# Redesigning a minibinder for anthranilate dioxygenase

The target was the small subunit of anthranilate 1,2-dioxygenase from Pseudomonadota. Its binding site combined a helix bearing several charged side chains, a neighboring strand and nearby loops.

Target sequence: MKENVTRVYRGRQSESRELRDLRRDLRDFYEEYTLAIDENELETWLEFFTDDAVYKAISRENWDLSLPLATMYCDGMAMLKDRVQAIRETAVFEPRSQRHFVSGVRLRGTEADGTILVQANYLVTEALSNRDPVVFSVGRYIDRVVRDDSGFRFREHCAVYDNYRVINTLVWPL

Starting minibinder, 77 residues: MRRRVTIVFDEFLVTVERLPGKSLRVYNNLFGVPLEIDDLDELRARIDRYERVFKNFESKRNRERARALIEILREFL

Predicted complex (target, then binder):
């Protein structure tokens, strides 16, 4: 007589309360982060980062090959502020609306200093005037997040995009 | 005259390409905002605006990169 084995997906039933609360709080953090961008609150966007944070938007190919060239790159708060100033003062583009969606926020570990390793999926839609929304970018966040008395901040925020075409109209952060 | 310039320096990337019809297409990863510039008067105006804005950047590294971008753009005048 052969014995049959049935696999059953069990979700996160063995997860501790602390871990579930952390993941929920991180999900809320990502929702607030993306809302700031979508509402054109880029000065608020800066507050999601530590002073020494690194922000990148990088192709999947460059990420997988450990190549440093990124589509958008800021190392430290001074460069992040410069990015906001560039968007405000120099960008010329057709009016558009973006919407960020984040799902699958996962805790990948914790570093010795308490830094939280987080991964998530992202999708950004974009609509120009008189046109239907399209998928602008899809990929994953690969992040290092710190927590202090005031909440979470990115020490590293890396948007690894799956787009085959170079994102050559990347105005707003991912 | 048609040409394309691509410079990679310390993770800084600039591509400037002259398109048919004398437009330029400019991309750089310092600001991540691509442009099409239709003529030399617009190119001059862009360079002037960049000079005014970029000298106020907080990052010395970004000011150096912005200067390099402006120098490349001037080659297309």
């Amino acid at each position: 007589m052969k014995e049959n084995v049935t696999r059953v997906y069990r979700g996160r039933q063995s997860e501790s309360r602390e871990l579930r609360d952390l993941r929920r709080d991180l999900r809320d953090f990502y929702e607030e982060y993306t809302l700031a961008i979508d509402e054109n609150e880029l000065e608020t966007w800066l507050e999601f980062f530590t002073d020494d944070a690194v922000y990148k938007a990088i192709s999947r190919e460059n990420w997988d090959l450990s190549l440093p060239l990124a589509t958008m790159y800021c190392d430290g708060m001074a460069m992040l502020k410069d990015r906001v100033q560039a968007i405000r003062e120099t960008a010329v583009f057709e009016p558009r609306s973006q919407r960020h969606f984040v799902s699958g926020v996962r805790l990948r570990g914790t570093e010795a200093d308490g830094t939280i390793l987080v991964q998530a999926n992202y999708l950004v839609t974009e609509a120009l005037s008189n046109r239907d929304p399209v998928v602008f970018s899809v990929g994953r966040y690969i992040d290092r997040v710190v927590r202090d008395d005031s909440g979470f901040r990115f020490r590293e925020h890396c948007a690894v995009y799956d787009n085959y075409r170079v994102i050559n109209t990347l105005v707003w952060p991912l | 005259m048609r040409r394309r310039v691509t410079i990679v320096f310390d993770e800084f990337l600039v591509t400037v390409e002259r398109l048919p019809g004398k437009s330029l297409r400019v991309y750089n990863n310092l600001f991540g905002v691509p442009l099409e510039i239709d003529d030399l008067d617009e190119l001059r105006a862009r360079i002037d605006r960049y000079e005014r804005v970029f000298k106020n950047f907080e990052s010395k590294r970004n000011r150096e990169r912005a200067r390099a971008l402006i120098e490349i753009l001037r080659e297309f005048l």

All structures and binding effects here were computed, and none was tested in an experiment. Each trial made replacements in the best binder so far, called the reference, and was compared with it.

## Trial 1: Asn29 to Met, Glu58 to Asp

In the binder's loops, Asn29 hydrogen-bonded to the target's Ala70 backbone, and Glu58 formed a salt bridge with target Lys81. With methionine and aspartate in their places, predicted affinity fell. Both interactions disappeared, and either loss may have mattered. Methionine lacks asparagine's amide, while the shorter Asp58 sat near the like charge of target Asp82.

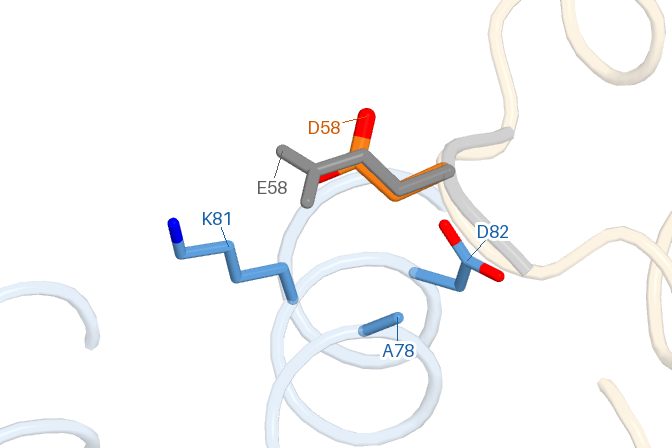
Glu58 to Asp beside target Ala78, Lys81 and Asp82, with the old side chain gray, the new one orange and target residues blue. Dashes in these pictures mark polar contacts in a single prediction; the text goes by what most predictions agree on, which may be fewer bonds.

## Trial 2: Leu30 to Gln, Gly32 to Val

Loop residues Leu30 and Gly32, both grazing the target around Arg83, became glutamine and valine. This variant was expected to be a stronger binder and became the reference. Gln30 brushed target Tyr73, Cys74 and Arg83, and Val32 only Arg83, while binder Phe31 lost its backbone hydrogen bond to that arginine. These contacts did not explain the gain, though replacing flexible glycine may have steadied the loop.

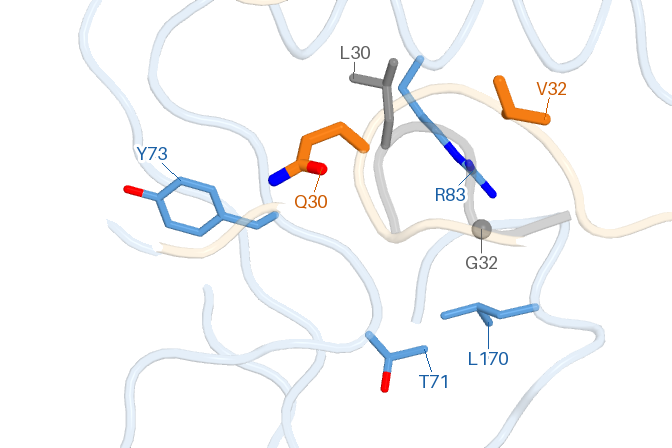
Leu30 to Gln and Gly32 to Val near target Thr71, Tyr73, Arg83 and Leu170.

## Trial 3: Gln30 to Leu, Val32 to Asp

The same positions, still in light contact with target Arg83, received leucine and aspartate. The pair was predicted to diminish binding, even though Asp32 formed a salt bridge with Arg83 and the Leu30 backbone hydrogen-bonded to it. Stripping water from a carboxylate may have cost more than the bridge repaid.

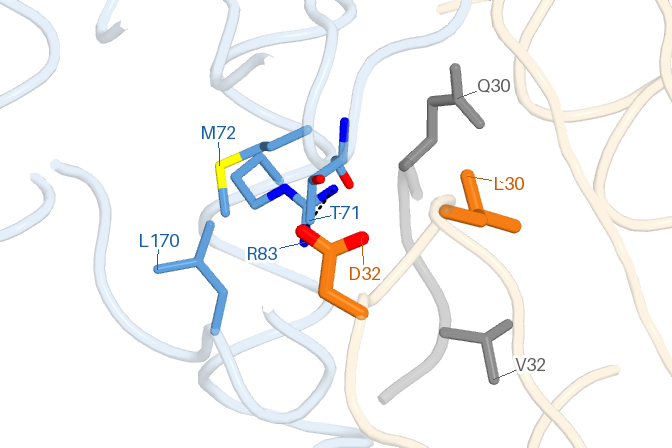
Val32 to Asp and Gln30 to Leu near target Thr71, Met72, Arg83 and Leu170, with the old binder overlaid on the new pose.

## Trial 4: Glu11 to Thr, Phe57 to Tyr

Threonine replaced loop residue Glu11, which lay against target Tyr73, and tyrosine replaced Phe57, which rested on Asp82 and Gln85 of the target helix. Modeled affinity dropped. Both new side chains kept those partners, but contacts rearranged along binder residues 32 to 34, leaving no clear local cause.

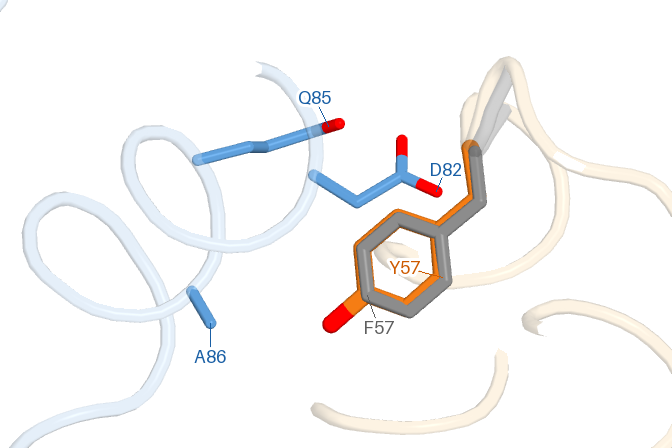
Phe57 to Tyr with target Asp82, Gln85 and Ala86.

## Trial 5: Asn29 to Leu, Phe57 to Gly

Asn29 touched target Thr71 and bonded backbone to backbone with Tyr73, while Phe57 covered target Asp82 and Gln85. Replacing them with leucine and glycine was predicted to diminish binding greatly. The variant could not be placed reliably on the target, plausibly because it lacked both a polar group at the strand and a ring against the helix.

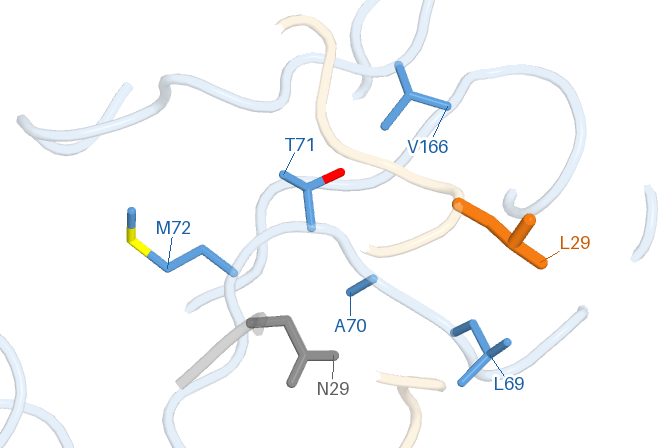
Asn29 to Leu, overlaid on the earlier pose, near target Leu69, Ala70, Thr71 and Met72.

## Trial 6: Val32 to Glu, Asn56 to Tyr

Val32, skimming target Arg83, became glutamate. Asn56, on the binder's first helix and just reaching target Gln85, became tyrosine. Predicted affinity fell sharply. Neither newcomer made firm contact, and binder Arg46 lost its packing against target Val92. Together with Trial 3, this suggested that acids suited position 32 poorly, though neither was tested alone.

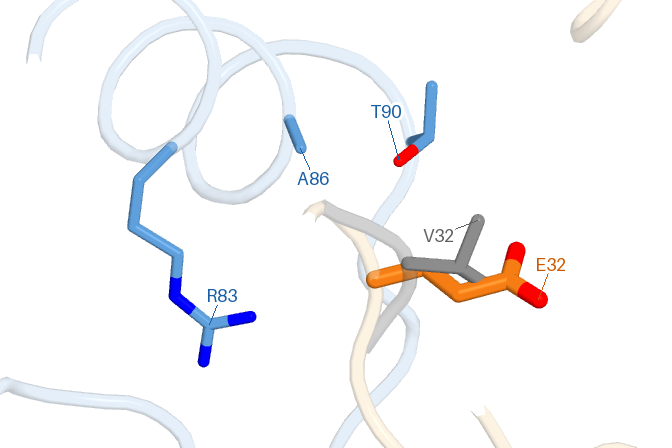
Val32 to Glu with target Arg83, Ala86 and Thr90.

## Trial 7: Leu13 to Phe, Val53 to Tyr

Strand residue Leu13 contacted target Leu69, and Val53 on the first helix nestled against target Gln85, Glu89 and Thr90. Enlarging them to phenylalanine and tyrosine gave a weaker predicted binder. Their partners stayed the same, with the Tyr53 backbone now hydrogen-bonding to Gln85. The smaller side chains may already have filled the available space.

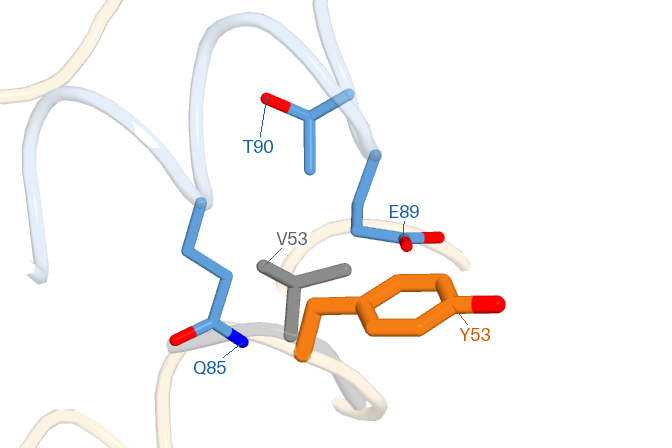
Val53 to Tyr with target Gln85, Glu89 and Thr90.

## Trial 8: Gln30 to Lys, Asn56 to Arg

Lysine replaced Gln30, which brushed target Tyr73, Cys74 and Arg83, and arginine replaced Asn56 near target Gln85. The result was expected to be a much weaker binder. Arg56 gained a salt bridge to target Glu89, but Lys30 brought positive charge near Arg83, which may have outweighed it.

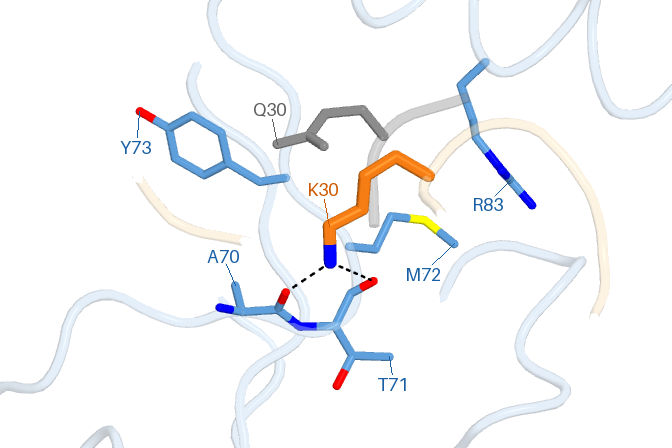
Gln30 to Lys with target residues Ala70 to Tyr73 and Arg83.

## Trial 9: Glu11 to Asn, Asn62 to Asp

Glu11, against target Tyr73, became asparagine. On the second helix, Asn62 touched target Met79 and hydrogen-bonded to Asp82; it became aspartate. Predicted affinity rose, and both replacements entered the reference.

Asn11 kept the Tyr73 contact and added hydrogen bonds to the target backbone at Pro68 and Ala70, while binder Phe31 settled onto target Ala86. Asp62 lost the hydrogen bond and put a like charge beside Asp82. Asn11 therefore seemed the likelier contributor, although no variant isolated it.

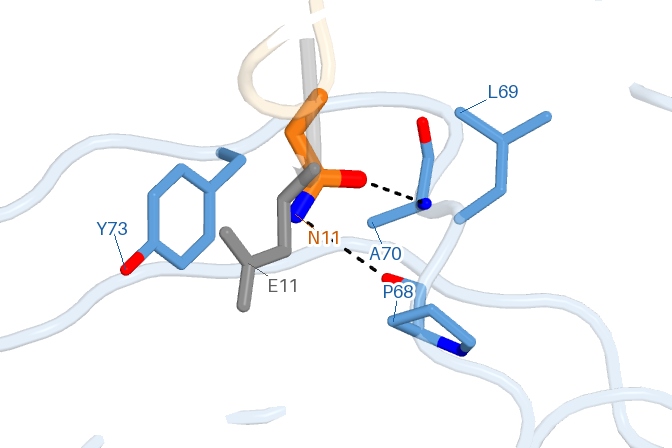
Glu11 to Asn with target Pro68, Leu69, Ala70 and Tyr73.

## Trial 10: Asp62 to Leu, Arg65 to Leu

Leucines replaced Asp62, against target Met79 and Asp82, and its helix neighbor Arg65, which grazed target Tyr73 and Met79. Computed affinity fell steeply. Leu62 kept the packing without the like charge, but Leu65 had no lasting contact, and Asn11 lost its bonds to the target backbone. Changing this helix may have disturbed the loop carrying Asn11.

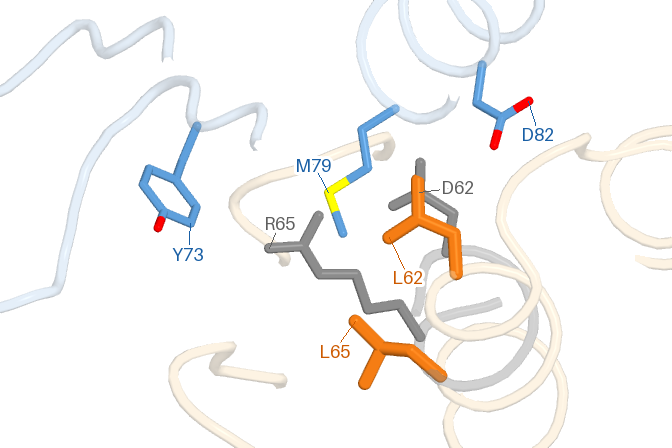
Asp62 to Leu and Arg65 to Leu with target Tyr73, Met79 and Asp82.

## Trial 11: Asp10 to Pro, Asn29 to Leu

Loop residue Asp10, with no consistent target partner, became proline, and Asn29, bonded to the target's Ala70 backbone, became leucine. A large loss of binding was predicted. The binder shifted, Leu29 only skimmed the target strand, and the hydrogen bonds from positions 11 and 29 vanished. As in Trials 1 and 5, losing the amide was a plausible cause, though proline's rigidity could have contributed.

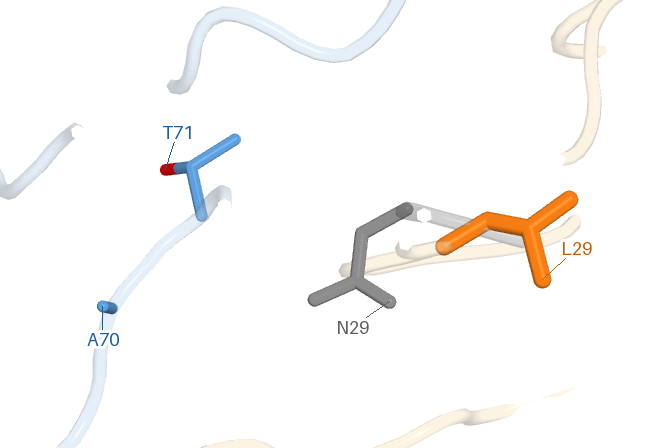
Asn29 to Leu with target Ala70 and Thr71.

## Trial 12: Tyr50 to Lys, Arg65 to Gln

Lysine replaced Tyr50, which leaned on target Thr90 from the first helix, and glutamine replaced Arg65 near target Tyr73 and Met79. The variant was expected to bind more weakly. Lys50 hydrogen-bonded to Thr90, but Gln65 made no sustained contact, and the Asn11 side chain lost its bonds to the target backbone. That also happened in Trial 10, hinting that Arg65 supported them indirectly.

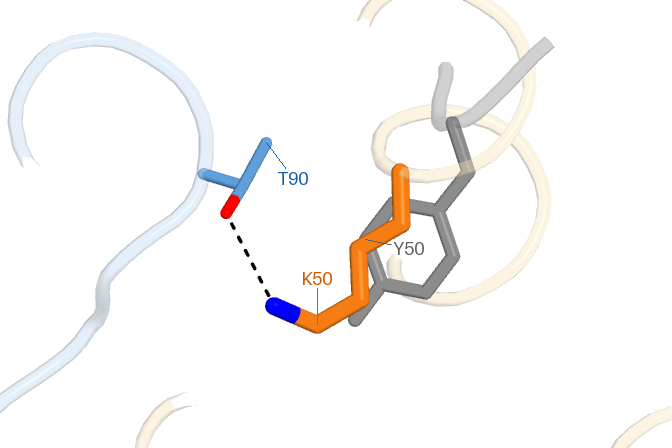
Tyr50 to Lys with target Thr90.

## Trial 13: Val33 to Lys, Asp62 to Phe

Loop residue Val33, lightly touching target Val92, Thr169 and Val171, became lysine, and Asp62, against target Met79 and Asp82, became phenylalanine. Predicted affinity plunged, and no dependable bound arrangement emerged. A charge near valines or a bulky ring against the target helix might have been responsible.

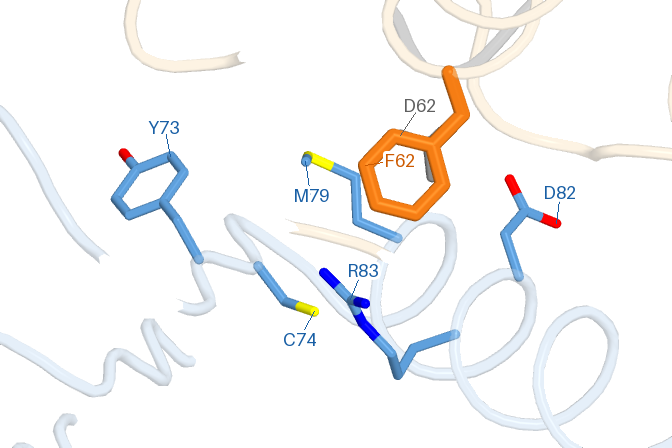
Asp62 to Phe with target Tyr73, Cys74, Met79, Asp82 and Arg83.

## Trial 14: Asn11 to Glu, Gln30 to Leu

Asn11 bonded to the target backbone at Pro68 and Ala70, while Gln30 now rested on target Met72 and bonded through its backbone to Arg83. Restoring the original glutamate and leucine lowered predicted affinity. Those hydrogen bonds disappeared, and Leu30 made only faint contact. Part of the reason may be that a charged carboxylate, unlike an amide, cannot donate hydrogen bonds.

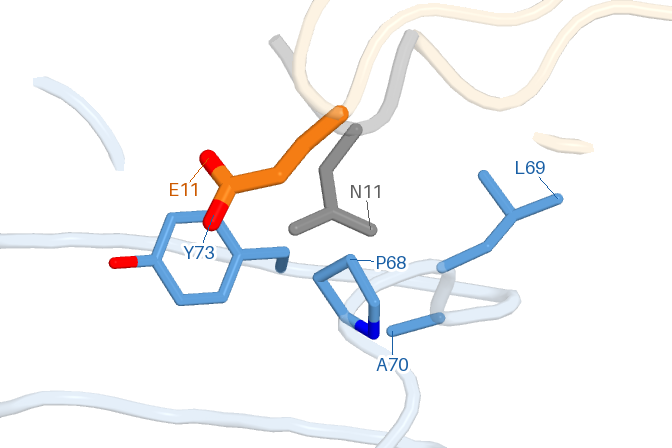
Asn11 to Glu with target Pro68, Leu69, Ala70 and Tyr73.

## Trial 15: Phe31 to Arg, Phe57 to Tyr

Loop residue Phe31 lay on target Ala86, its backbone bonded to Thr90, and Phe57 covered target Asp82 and Gln85. With arginine and tyrosine there, the design was expected to be a far weaker binder. Its placement was too uncertain to read contacts, but arginine was plausibly a poor match for the nonpolar Ala86.

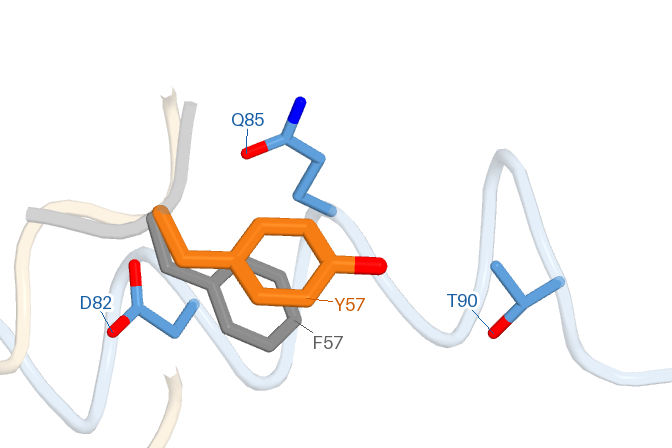
Phe57 to Tyr, overlaid on the earlier pose, with target Asp82, Gln85 and Thr90.

## Trial 16: Arg49 to Lys, Asp62 to Lys

On the first helix, Arg49 held target Glu89 by a salt bridge and a hydrogen bond to its backbone, while Asp62 adjoined target Met79 and Asp82. Lysine at both positions was predicted to diminish binding severely. Lys49 lost the bridge, Lys62 formed none with Asp82, and binder Gln30 and Phe31 lost their backbone bonds to the target. Geometry apparently mattered more than simply matching charges.

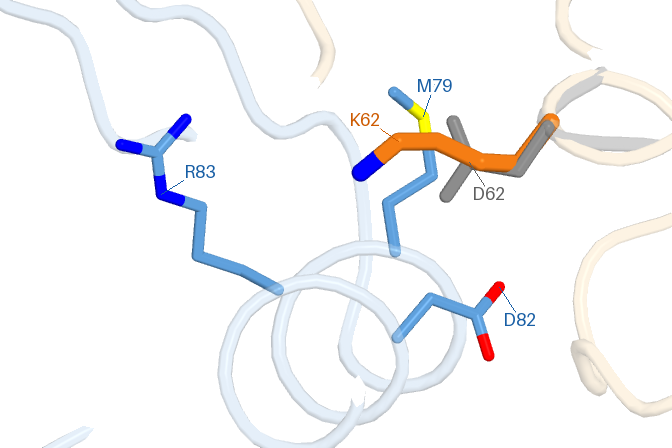
Asp62 to Lys with target Met79, Asp82 and Arg83.

## The final design

The best design came from Trial 9 and carried Glu11 to Asn, Leu30 to Gln, Gly32 to Val and Asn62 to Asp. Its interface was modeled with confidence, and its predicted affinity was far above that of the starting binder.

Final sequence: MRRRVTIVFDNFLVTVERLPGKSLRVYNNQFVVPLEIDDLDELRARIDRYERVFKNFESKRDRERARALIEILREFL

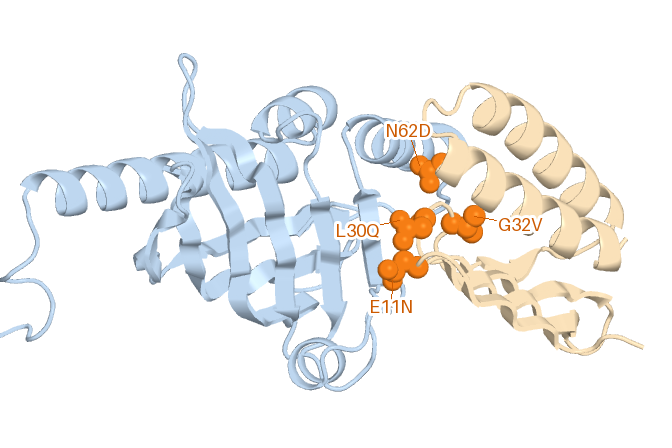
The final complex, with the target pale blue, the binder pale orange and side chains that differ from the start as orange spheres.

## What this target wants from a binder

Because replacements came in pairs, preferences at single positions remained inferences. Along the target's Pro68 to Tyr73 stretch, the predictions favored amides: binder Asn11 and Asn29 bonding to the backbone, and Gln30 resting on Met72.

Against the target helix, they favored nonpolar or aromatic packing from binder Phe31, Tyr50, Phe54 and Phe57, with a compact Val53. Salt bridges linked binder Arg49, Glu58 and Arg61 to target Glu89, Lys81 and Asp75, respectively, although Phe54 and Arg61 were never varied. Binder position 62 accommodated a small polar side chain, even an acid.

The predictions disfavored variants with hydrophobic residues at binder position 29, acids at 32, leucine, phenylalanine or lysine at 62, or no arginine at 65. They favored preserving the hydrogen bonds to the target backbone and the packing on its helix over adding an isolated salt bridge.